A tryptophan near the C-terminus is the most distinctive residue of this site on a DUF3006 family protein from Clostridium. It lies in a loop just beyond a helix bearing leucine and methionine side chains. The binder is a 121-residue nanobody, numbered sequentially rather than by an antibody scheme. All structures are computed, and each reported change in binding is a prediction model's rating of the interface, not a measurement.

Target sequence, possibly one domain of the protein: MEFKLGSNNFIVDRIESNLVVLEDYNGDILNVSLKLFKGHINEGDIITLKGETYFKDSTLTKKRKDYINNLMKGMWIDE

Starting nanobody: QVQLQESGGGLVQAGGSLRLSCTYSGQTSNIFIMGWFRQAPGKERETVATILMSSGSTQYADAVKGRFTISRDNAKDTVYLEMNSLKPEDTAVYYCASRNVRGVVAGKANWGQGTQVTVSS

Predicted structure:
């Protein structure tokens, strides 16, 4: 069972010059100005939107990293 | 959907080496994980090695550490399993598999058809 994100969460797909390319909870891609982010961010970070400002969500970021590591450790369930 | 084709299996004597290849095609995601799995007769399928295709980061089952190496060639859309110091207990059908991860949702694993590896004593 995968963990889920809410409508105010995003995943950093990549960071270009002045733009952050995000994936939303539905998997849709959006571009957000880097100016709207507070704090340092990296590819793969999970972002939480609070008001009009985007923040790294360290708890969810760690959860996603752990989830991916667990997938790689290899309990792939046939469905 | 990703499609997978394995090759490189065969019969080899204990102590020998083989290299398995898996070519993939189709739509992949930003997080794309590939791996090798094996199933011996009467046993459940087990993980051998996995690789995160973007970074090259790898994981290995304890039974194969130091003997097997998973690697990628993104230019050829291919993943390899280099198997060295082979033992009779490595005898199994080896499967290539992949998973796309979009956001925080892993898709179903896609499986190849399998390739037989037989290690004789």
């Amino acid at each position: 069972m995968e963990f889920k994100l809410g409508s105010n969460n995003f995943i950093v797909d990549r960071i270009e010059s002045n733009l952050v390319v995000l994936e939303d909870y539905n998997g849709d891609i959006l571009n957000v100005s880097l100016k709207l982010f507070k704090g340092h961010i990296n590819e793969g970070d999970i972002i939480t939107l609070k008001g009009e400002t985007y923040f790294k969500d360290s708890t969810l970021t760690k959860k996603r990293k752990d989830y991916i590591n667990n997938l790689m450790k290899g309990m792939w369930i046939d469905e | 959907q990703v499609q997978l084709q394995e090759s490189g299996g065969g019969l080899v004597q204990a102590g020998g080496s083989l290299r398995l290849s898996c070519t993939y095609s189709g739509q992949t995601s930003n997080i794309f994980i590939m791996g090798w799995f094996r199933q011996a007769p009467g046993k459940e399928r087990e993980t051998v090695a996995t690789i995160l295709m973007s970074s090259g980061s790898t994981q290995y089952a304890d039974a194969v550490k130091g003997r097997f190496t998973i690697s990628r060639d993104n230019a050829k859309d291919t993943v390899y399993l280099e198997m060295n110091s082979l033992k009779p207990e490595d005898t199994a059908v080896y499967y290539c598999a992949s998973r796309n991860v979009r956001g925080v949702v892993a898709g179903k694993a896609n499986w190849g058809q399998g390739t037989q590896v037989t290690v004789s004593s």

Initially, binder I33, F37, A97, R99 and A109 surround that tryptophan, target W76, while CDR2 covers target M72. Each mutant is made from and compared with the incumbent, the best design so far. Substituted residues belong to the binder, and the partners they contact to the target.

The first mutant combines R99E and V104G in CDR3, where R99 rests on W76 and V104 on F3, L5 and R64. Predicted binding is reduced, and no reliable pose emerges. Reversing a charge near target E79 and removing a hydrophobic side chain could each contribute.

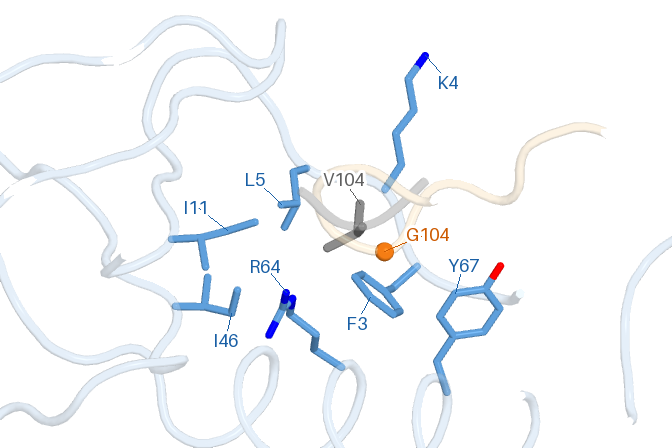
V104G near target F3, L5 and R64, with the old side chain gray, the new one orange and target residues blue. Here and below, any dashes link polar atoms that lie close in one sampled model; the description keeps to bonds found in a majority of the models.

S57A alters a CDR2 residue that grazes M72, and R99K shortens the side chain lying on W76. This mutant is superior by the score and becomes the incumbent. A57 stays peripheral, while K99 contacts L71 and W76 and forms a salt bridge with E79. That pairing may help, although neither substitution is tested alone.

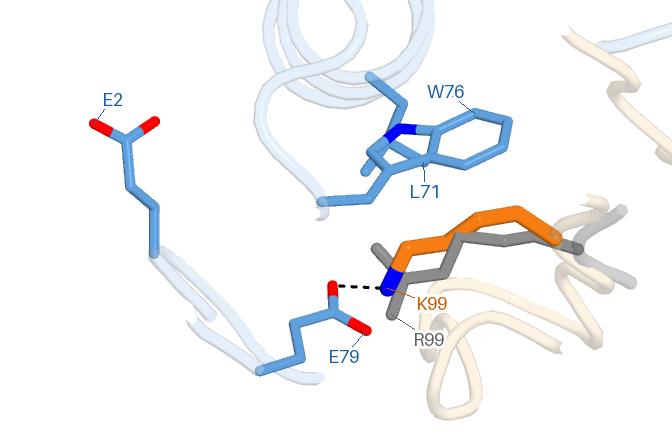
R99K beside target L71, W76 and E79.

G103D adds an acid to a CDR3 position whose backbone hydrogen-bonds to E23 and R64. The substitution is expected to reduce affinity, and the binder cannot be placed with confidence. Repulsion from E23 is plausible, as is a need for glycine's small size and flexibility.

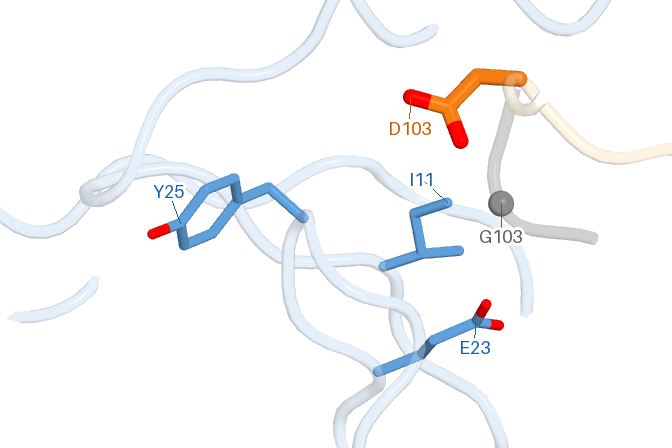
G103D overlaid on the incumbent's pose, with target I11, E23 and Y25.

V104R replaces the valine that touches F3, L5 and R64. Predicted binding is greatly improved, and the mutant takes over as incumbent. R104 lies against L5 and Y25, makes backbone-to-backbone hydrogen bonds with F3 and Y25, and also bonds to N26. Arginine probably suits this spot because its long stem packs while its tip reaches polar groups inaccessible to valine.

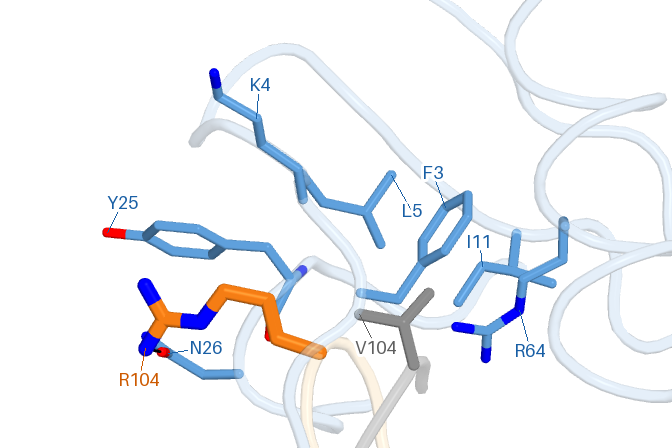
V104R among target F3, L5, Y25 and N26.

L52V shortens a CDR2 leucine resting on I68 and M72, while V101F enlarges a CDR3 residue that skims E23, R64, Y67 and L71. The pair is far inferior by the score and yields no dependable pose. Poorer packing at 52 or crowding at 101 could be responsible.

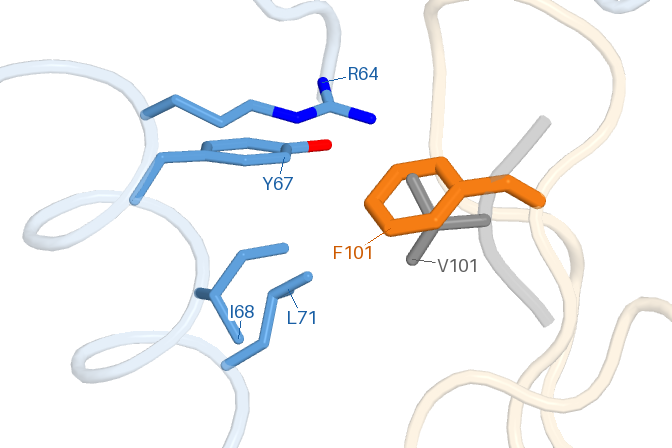
V101F overlaid on the incumbent's pose, with target R64, Y67, I68 and L71.

The next mutant carries N30D in CDR1, T58F in CDR2 and S98N in CDR3. N30 touches D13, whereas T58 and S98 only brush M72 and W76, respectively. Together they are expected to enhance affinity, and all three are carried forward. F58 and N98 remain marginal, and D30 sits near the like-charged E43. Binder I31 now meets E43, and V101 gains I68 and a backbone bond to R64, although G103 and R104 lose some hydrogen bonds. The benefit may come from resettled loops, with no single substitution clearly responsible.

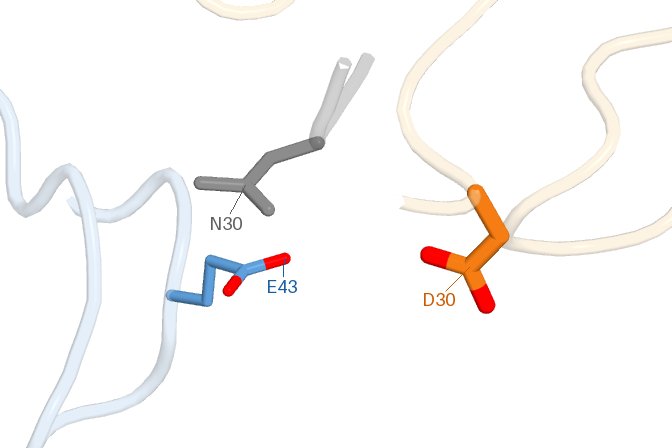
N30D near target E43, with the previous binder overlaid on the new pose.

L52I changes only the branching of the side chain that covers I68 and M72. Predicted binding is sharply reduced. The pose shifts, I52 keeps M72 but loses I68, and binder I31 and F37 leave E43 and G74. Branching next to the backbone, which valine shares, appears to fit this helix face poorly.

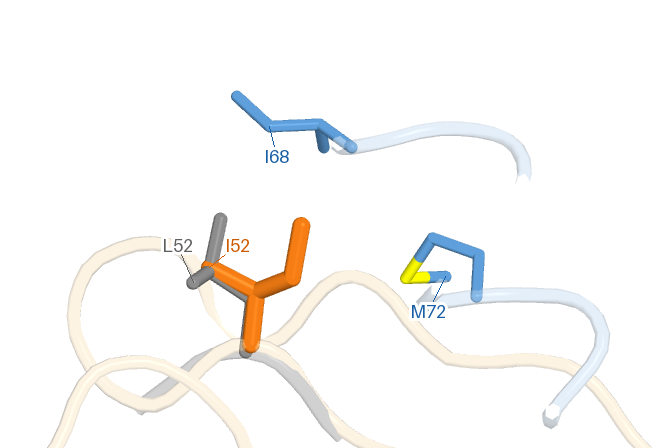
L52I with target I68 and M72, the previous binder overlaid on the new pose.

N98W, V101Y and G103E enlarge three CDR3 residues. N98 grazes W76, V101 lies on I68 and L71, and both V101 and G103 bond to R64 through their backbones. The mutant is much inferior by the score, with no trustworthy pose. The loop may lack room, and an acid again occupies position 103, near target E23.

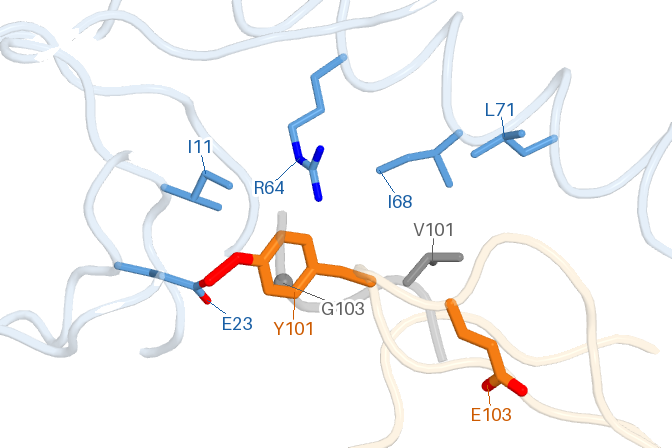
V101Y and G103E with target E23, R64, I68 and L71.

N98S, K99R and R104V restore three starting residues. In the incumbent, N98 is marginal, K99 contacts W76 and E79, and R104 forms salt bridges with E2 and E23 amid hydrogen bonds to the F3, Y25 and N26 backbones. The reversion is expected to reduce affinity greatly. S98 stays marginal and R99 keeps the E79 salt bridge, so that bond is not unique to lysine. V104 merely packs against F3, L5 and R64, making the lost arginine network the likeliest cause.

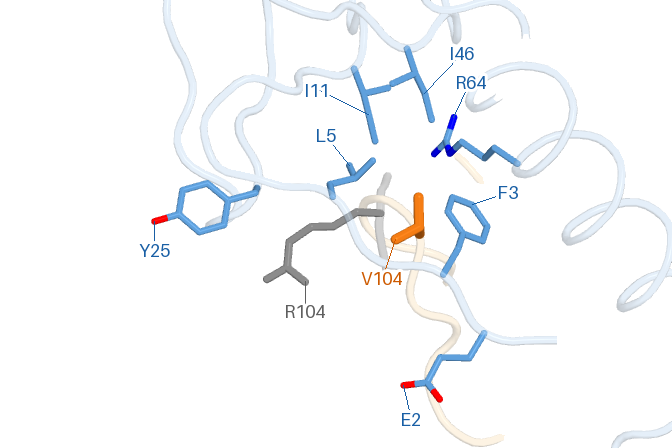
R104V with target E2, F3, L5, Y25 and R64.

T50N alters a CDR2 threonine that rests on M72 and hydrogen-bonds to its backbone. Predicted binding is strongly reduced. N50 retains both interactions, but framework residues F37 and T47 lose their hold on target G74. Threonine's compact shape may let the neighboring framework seat against this loop.

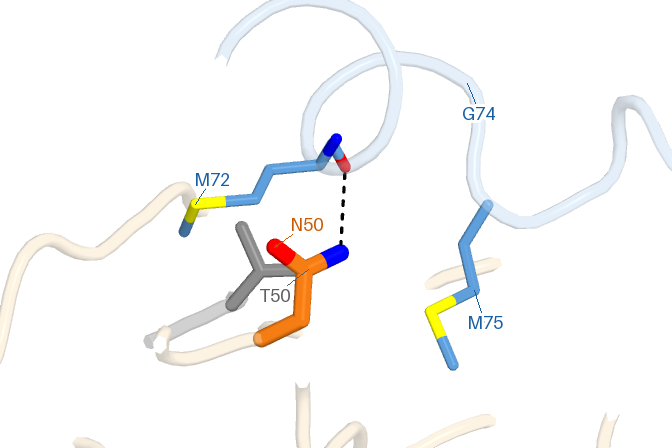
T50N beside target M72, G74 and M75.

G35H in CDR1 accompanies V101I and G107L in CDR3. The glycines lie at the fringes of W76 and E79, respectively, and V101 contacts R64, I68 and L71. By the score, this mutant is far inferior. No reliable pose is found, so contacts cannot show which enlargement is responsible.

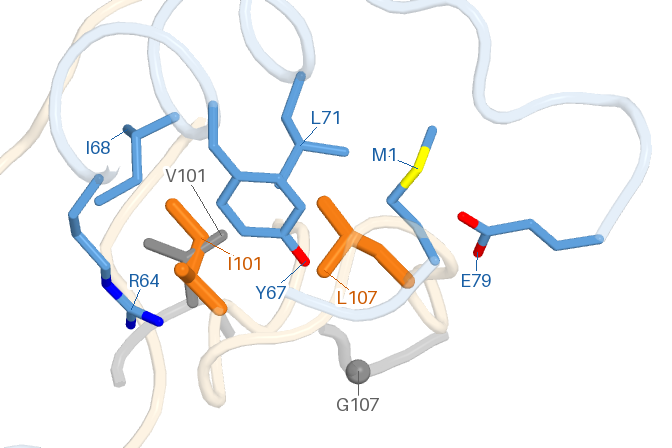
V101I and G107L overlaid on the incumbent's pose, with target R64, I68, L71 and E79.

R104H puts a shorter, mostly neutral ring in place of the arginine that bridges E2 and E23. A large reduction in affinity is expected. H104 touches F3, K4 and L5 but makes none of arginine's salt bridges or hydrogen bonds, and binder R102 loses a bond to the D13 backbone. This isolated change suggests that reach and positive charge matter at 104.

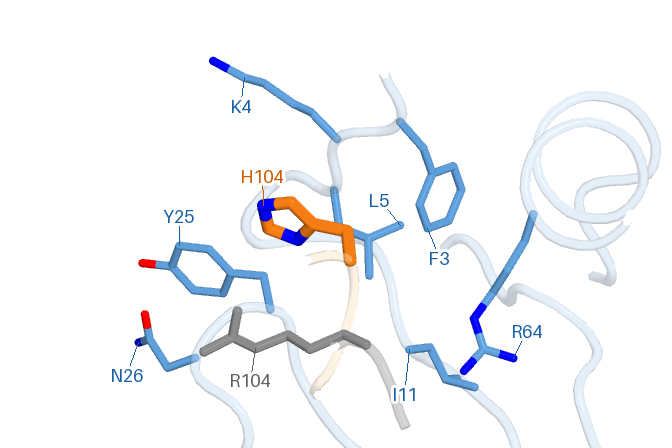
R104H among target F3, K4, L5, Y25 and N26.

A57V, N98F and K108H affect residues that scarcely reach M72, W76 and E79, respectively. Predicted binding is greatly reduced. All three replacements remain peripheral, while binder R45 loses I77 and Q59 loses its bond to the N69 backbone. The substituted residues' own contacts do not explain the drop, which may be indirect.

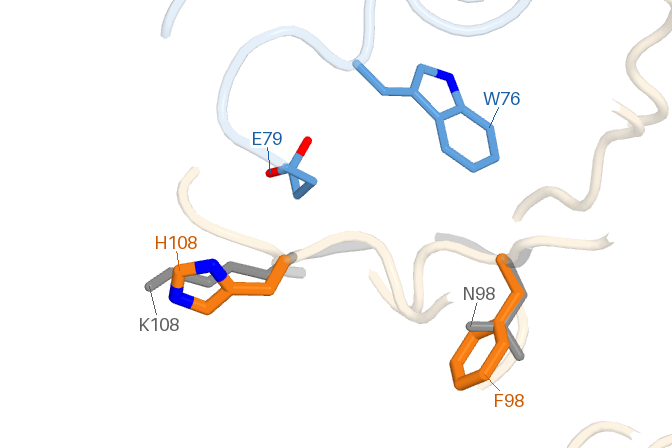
K108H and N98F near target W76 and E79, with the previous binder overlaid on the new pose.

S29H changes a CDR1 residue at the edge of E43, and A97F enlarges a CDR3 residue touching W76. The mutant is inferior by the score. H29 finds no stable partner. F97 still meets W76, but binder I33, F37 and R45 lose W76, G74 and I77, respectively, so the ring may displace existing packing.

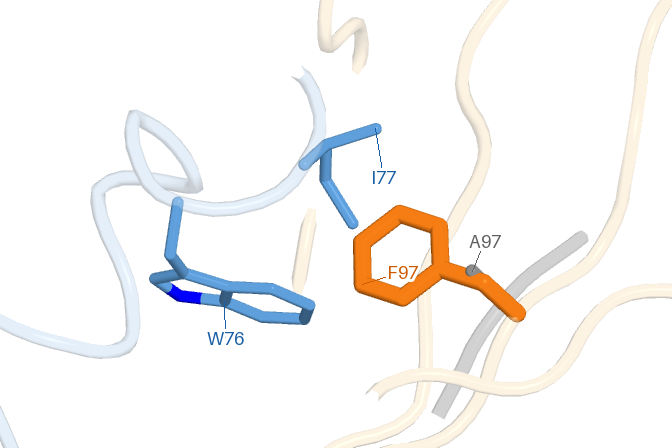
A97F beside target W76 and I77.

K99R, R104T and A106G all fall in CDR3, where K99 holds W76 and E79, R104 pairs with E2 and E23, and A106 makes a backbone bond with M1. This combination is expected to reduce affinity severely. The pose moves, R99 touches L71 and W76 without a salt bridge, and T104 and G106 make only glancing contact. The result fits a dependence on R104, although the other substitutions may contribute.

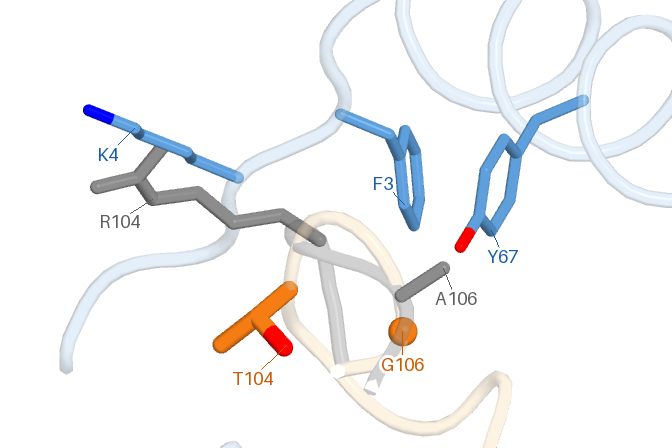
R104T and A106G near target F3, K4 and Y67, with the previous binder overlaid on the new pose.

G35F, T50V and G103H replace a glycine bordering W76, the threonine bonded to the M72 backbone and the glycine bonded to R64. Predicted binding is much reduced, and the pose is unresolved. Valine lacks threonine's hydroxyl and histidine may crowd CDR3, but the effects cannot be separated.

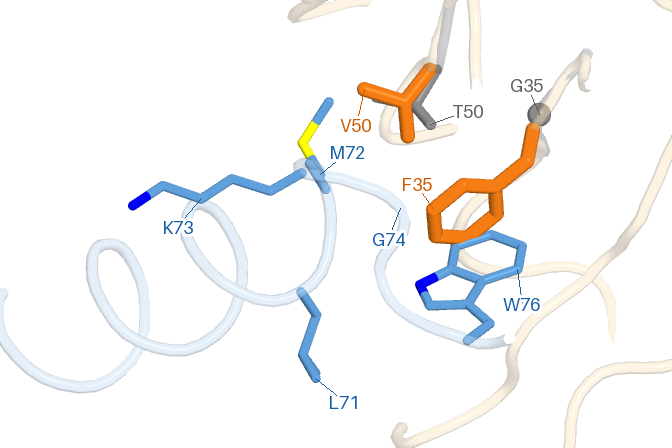
T50V and G35F overlaid on the incumbent's pose, with target M72, G74 and W76.

I31V and G35W modify CDR1, where I31 touches E43 and G35 barely reaches W76. Predicted binding is essentially unchanged, and the incumbent stays. V31 has no steady partner, while W35 bonds to the M72 backbone and packs against M72, G74 and I77. Binder I33 and F37 lose W76, so gains and losses may cancel. Bulk at 35 can apparently be accommodated and need not explain the results with histidine or phenylalanine there.

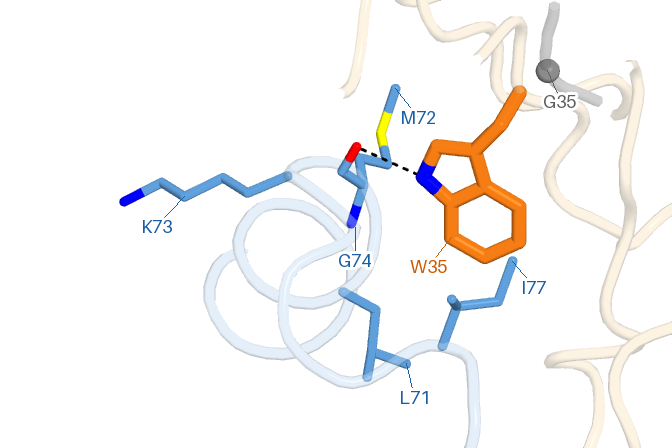
G35W among target M72, G74 and I77.

Q59S shortens a CDR2 residue that contacts M72 and bonds to the N69 backbone, and N98S alters the fringe of W76. The pair is far inferior by the score. S98 stays marginal, and S59 keeps M72 but loses N69, probably for lack of reach. Binder V101 also loses its bond to R64. Either substitution may contribute.

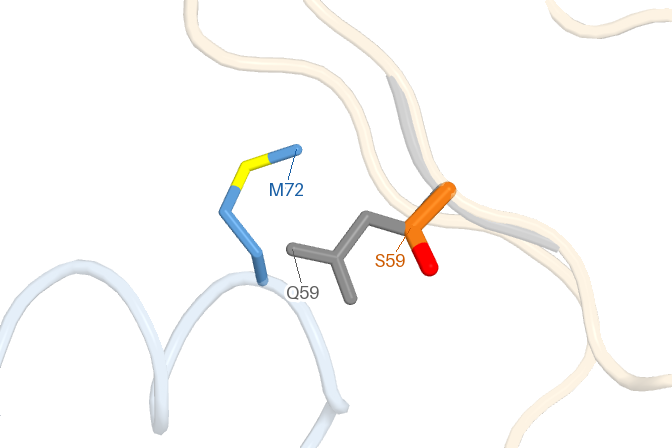
Q59S beside target M72, with the previous binder overlaid on the new pose.

I33P replaces a CDR1 residue spanning L71, M72 and W76, while A106W enlarges the CDR3 residue bonded to the M1 backbone. Affinity is expected to fall steeply, and no credible pose results. Proline could distort the backbone and remove packing, and tryptophan could crowd the target's N-terminus.

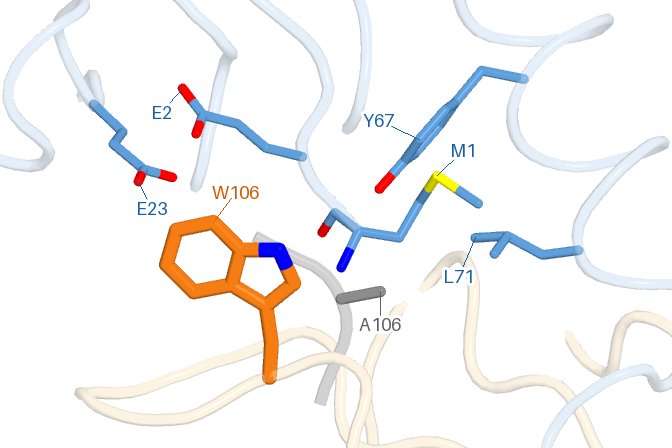
A106W overlaid on the incumbent's pose, with target M1, E2, Y67 and L71.

The best design overall carries N30D, S57A, T58F, S98N, R99K and V104R. Its interface is confidently modelled, and its predicted binding is greatly improved over the start.

Final nanobody: QVQLQESGGGLVQAGGSLRLSCTYSGQTSDIFIMGWFRQAPGKERETVATILMSSGAFQYADAVKGRFTISRDNAKDTVYLEMNSLKPEDTAVYYCANKNVRGRVAGKANWGQGTQVTVSS

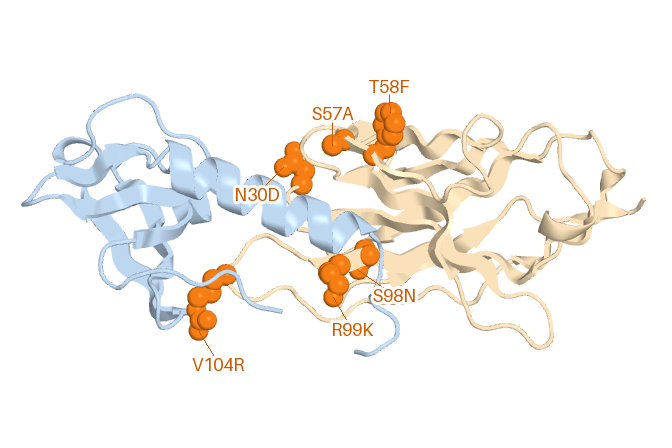
The final complex, with the target pale blue, the binder pale orange and side chains that differ from the start as orange spheres.

Against this target, the predictions most clearly favor arginine at binder position 104, long enough to pack against L5 and Y25 while reaching E2, E23 and nearby backbone groups. They also favor leucine at 52 across I68 and M72, a compact threonine at 50, and glycine at 103 beside R64. Binder I33, F37, A97 and W111 supply hydrophobic packing around W76. With less certainty, since these positions change only in combinations, the predictions favor a basic residue at 99 near E79, valine at 101 against the helix, and glutamine at 59 reaching N69.

The changes to avoid are shorter residues at 104, acids at 103, branching next to the backbone at 52, and asparagine at 50. Added aromatic bulk in CDR3 appears only in mutants with reduced predicted binding, although it is never tested alone. The predictions favor preserving the fit around M72 and W76 while CDR3 engages the acidic and backbone groups near the target's N-terminus.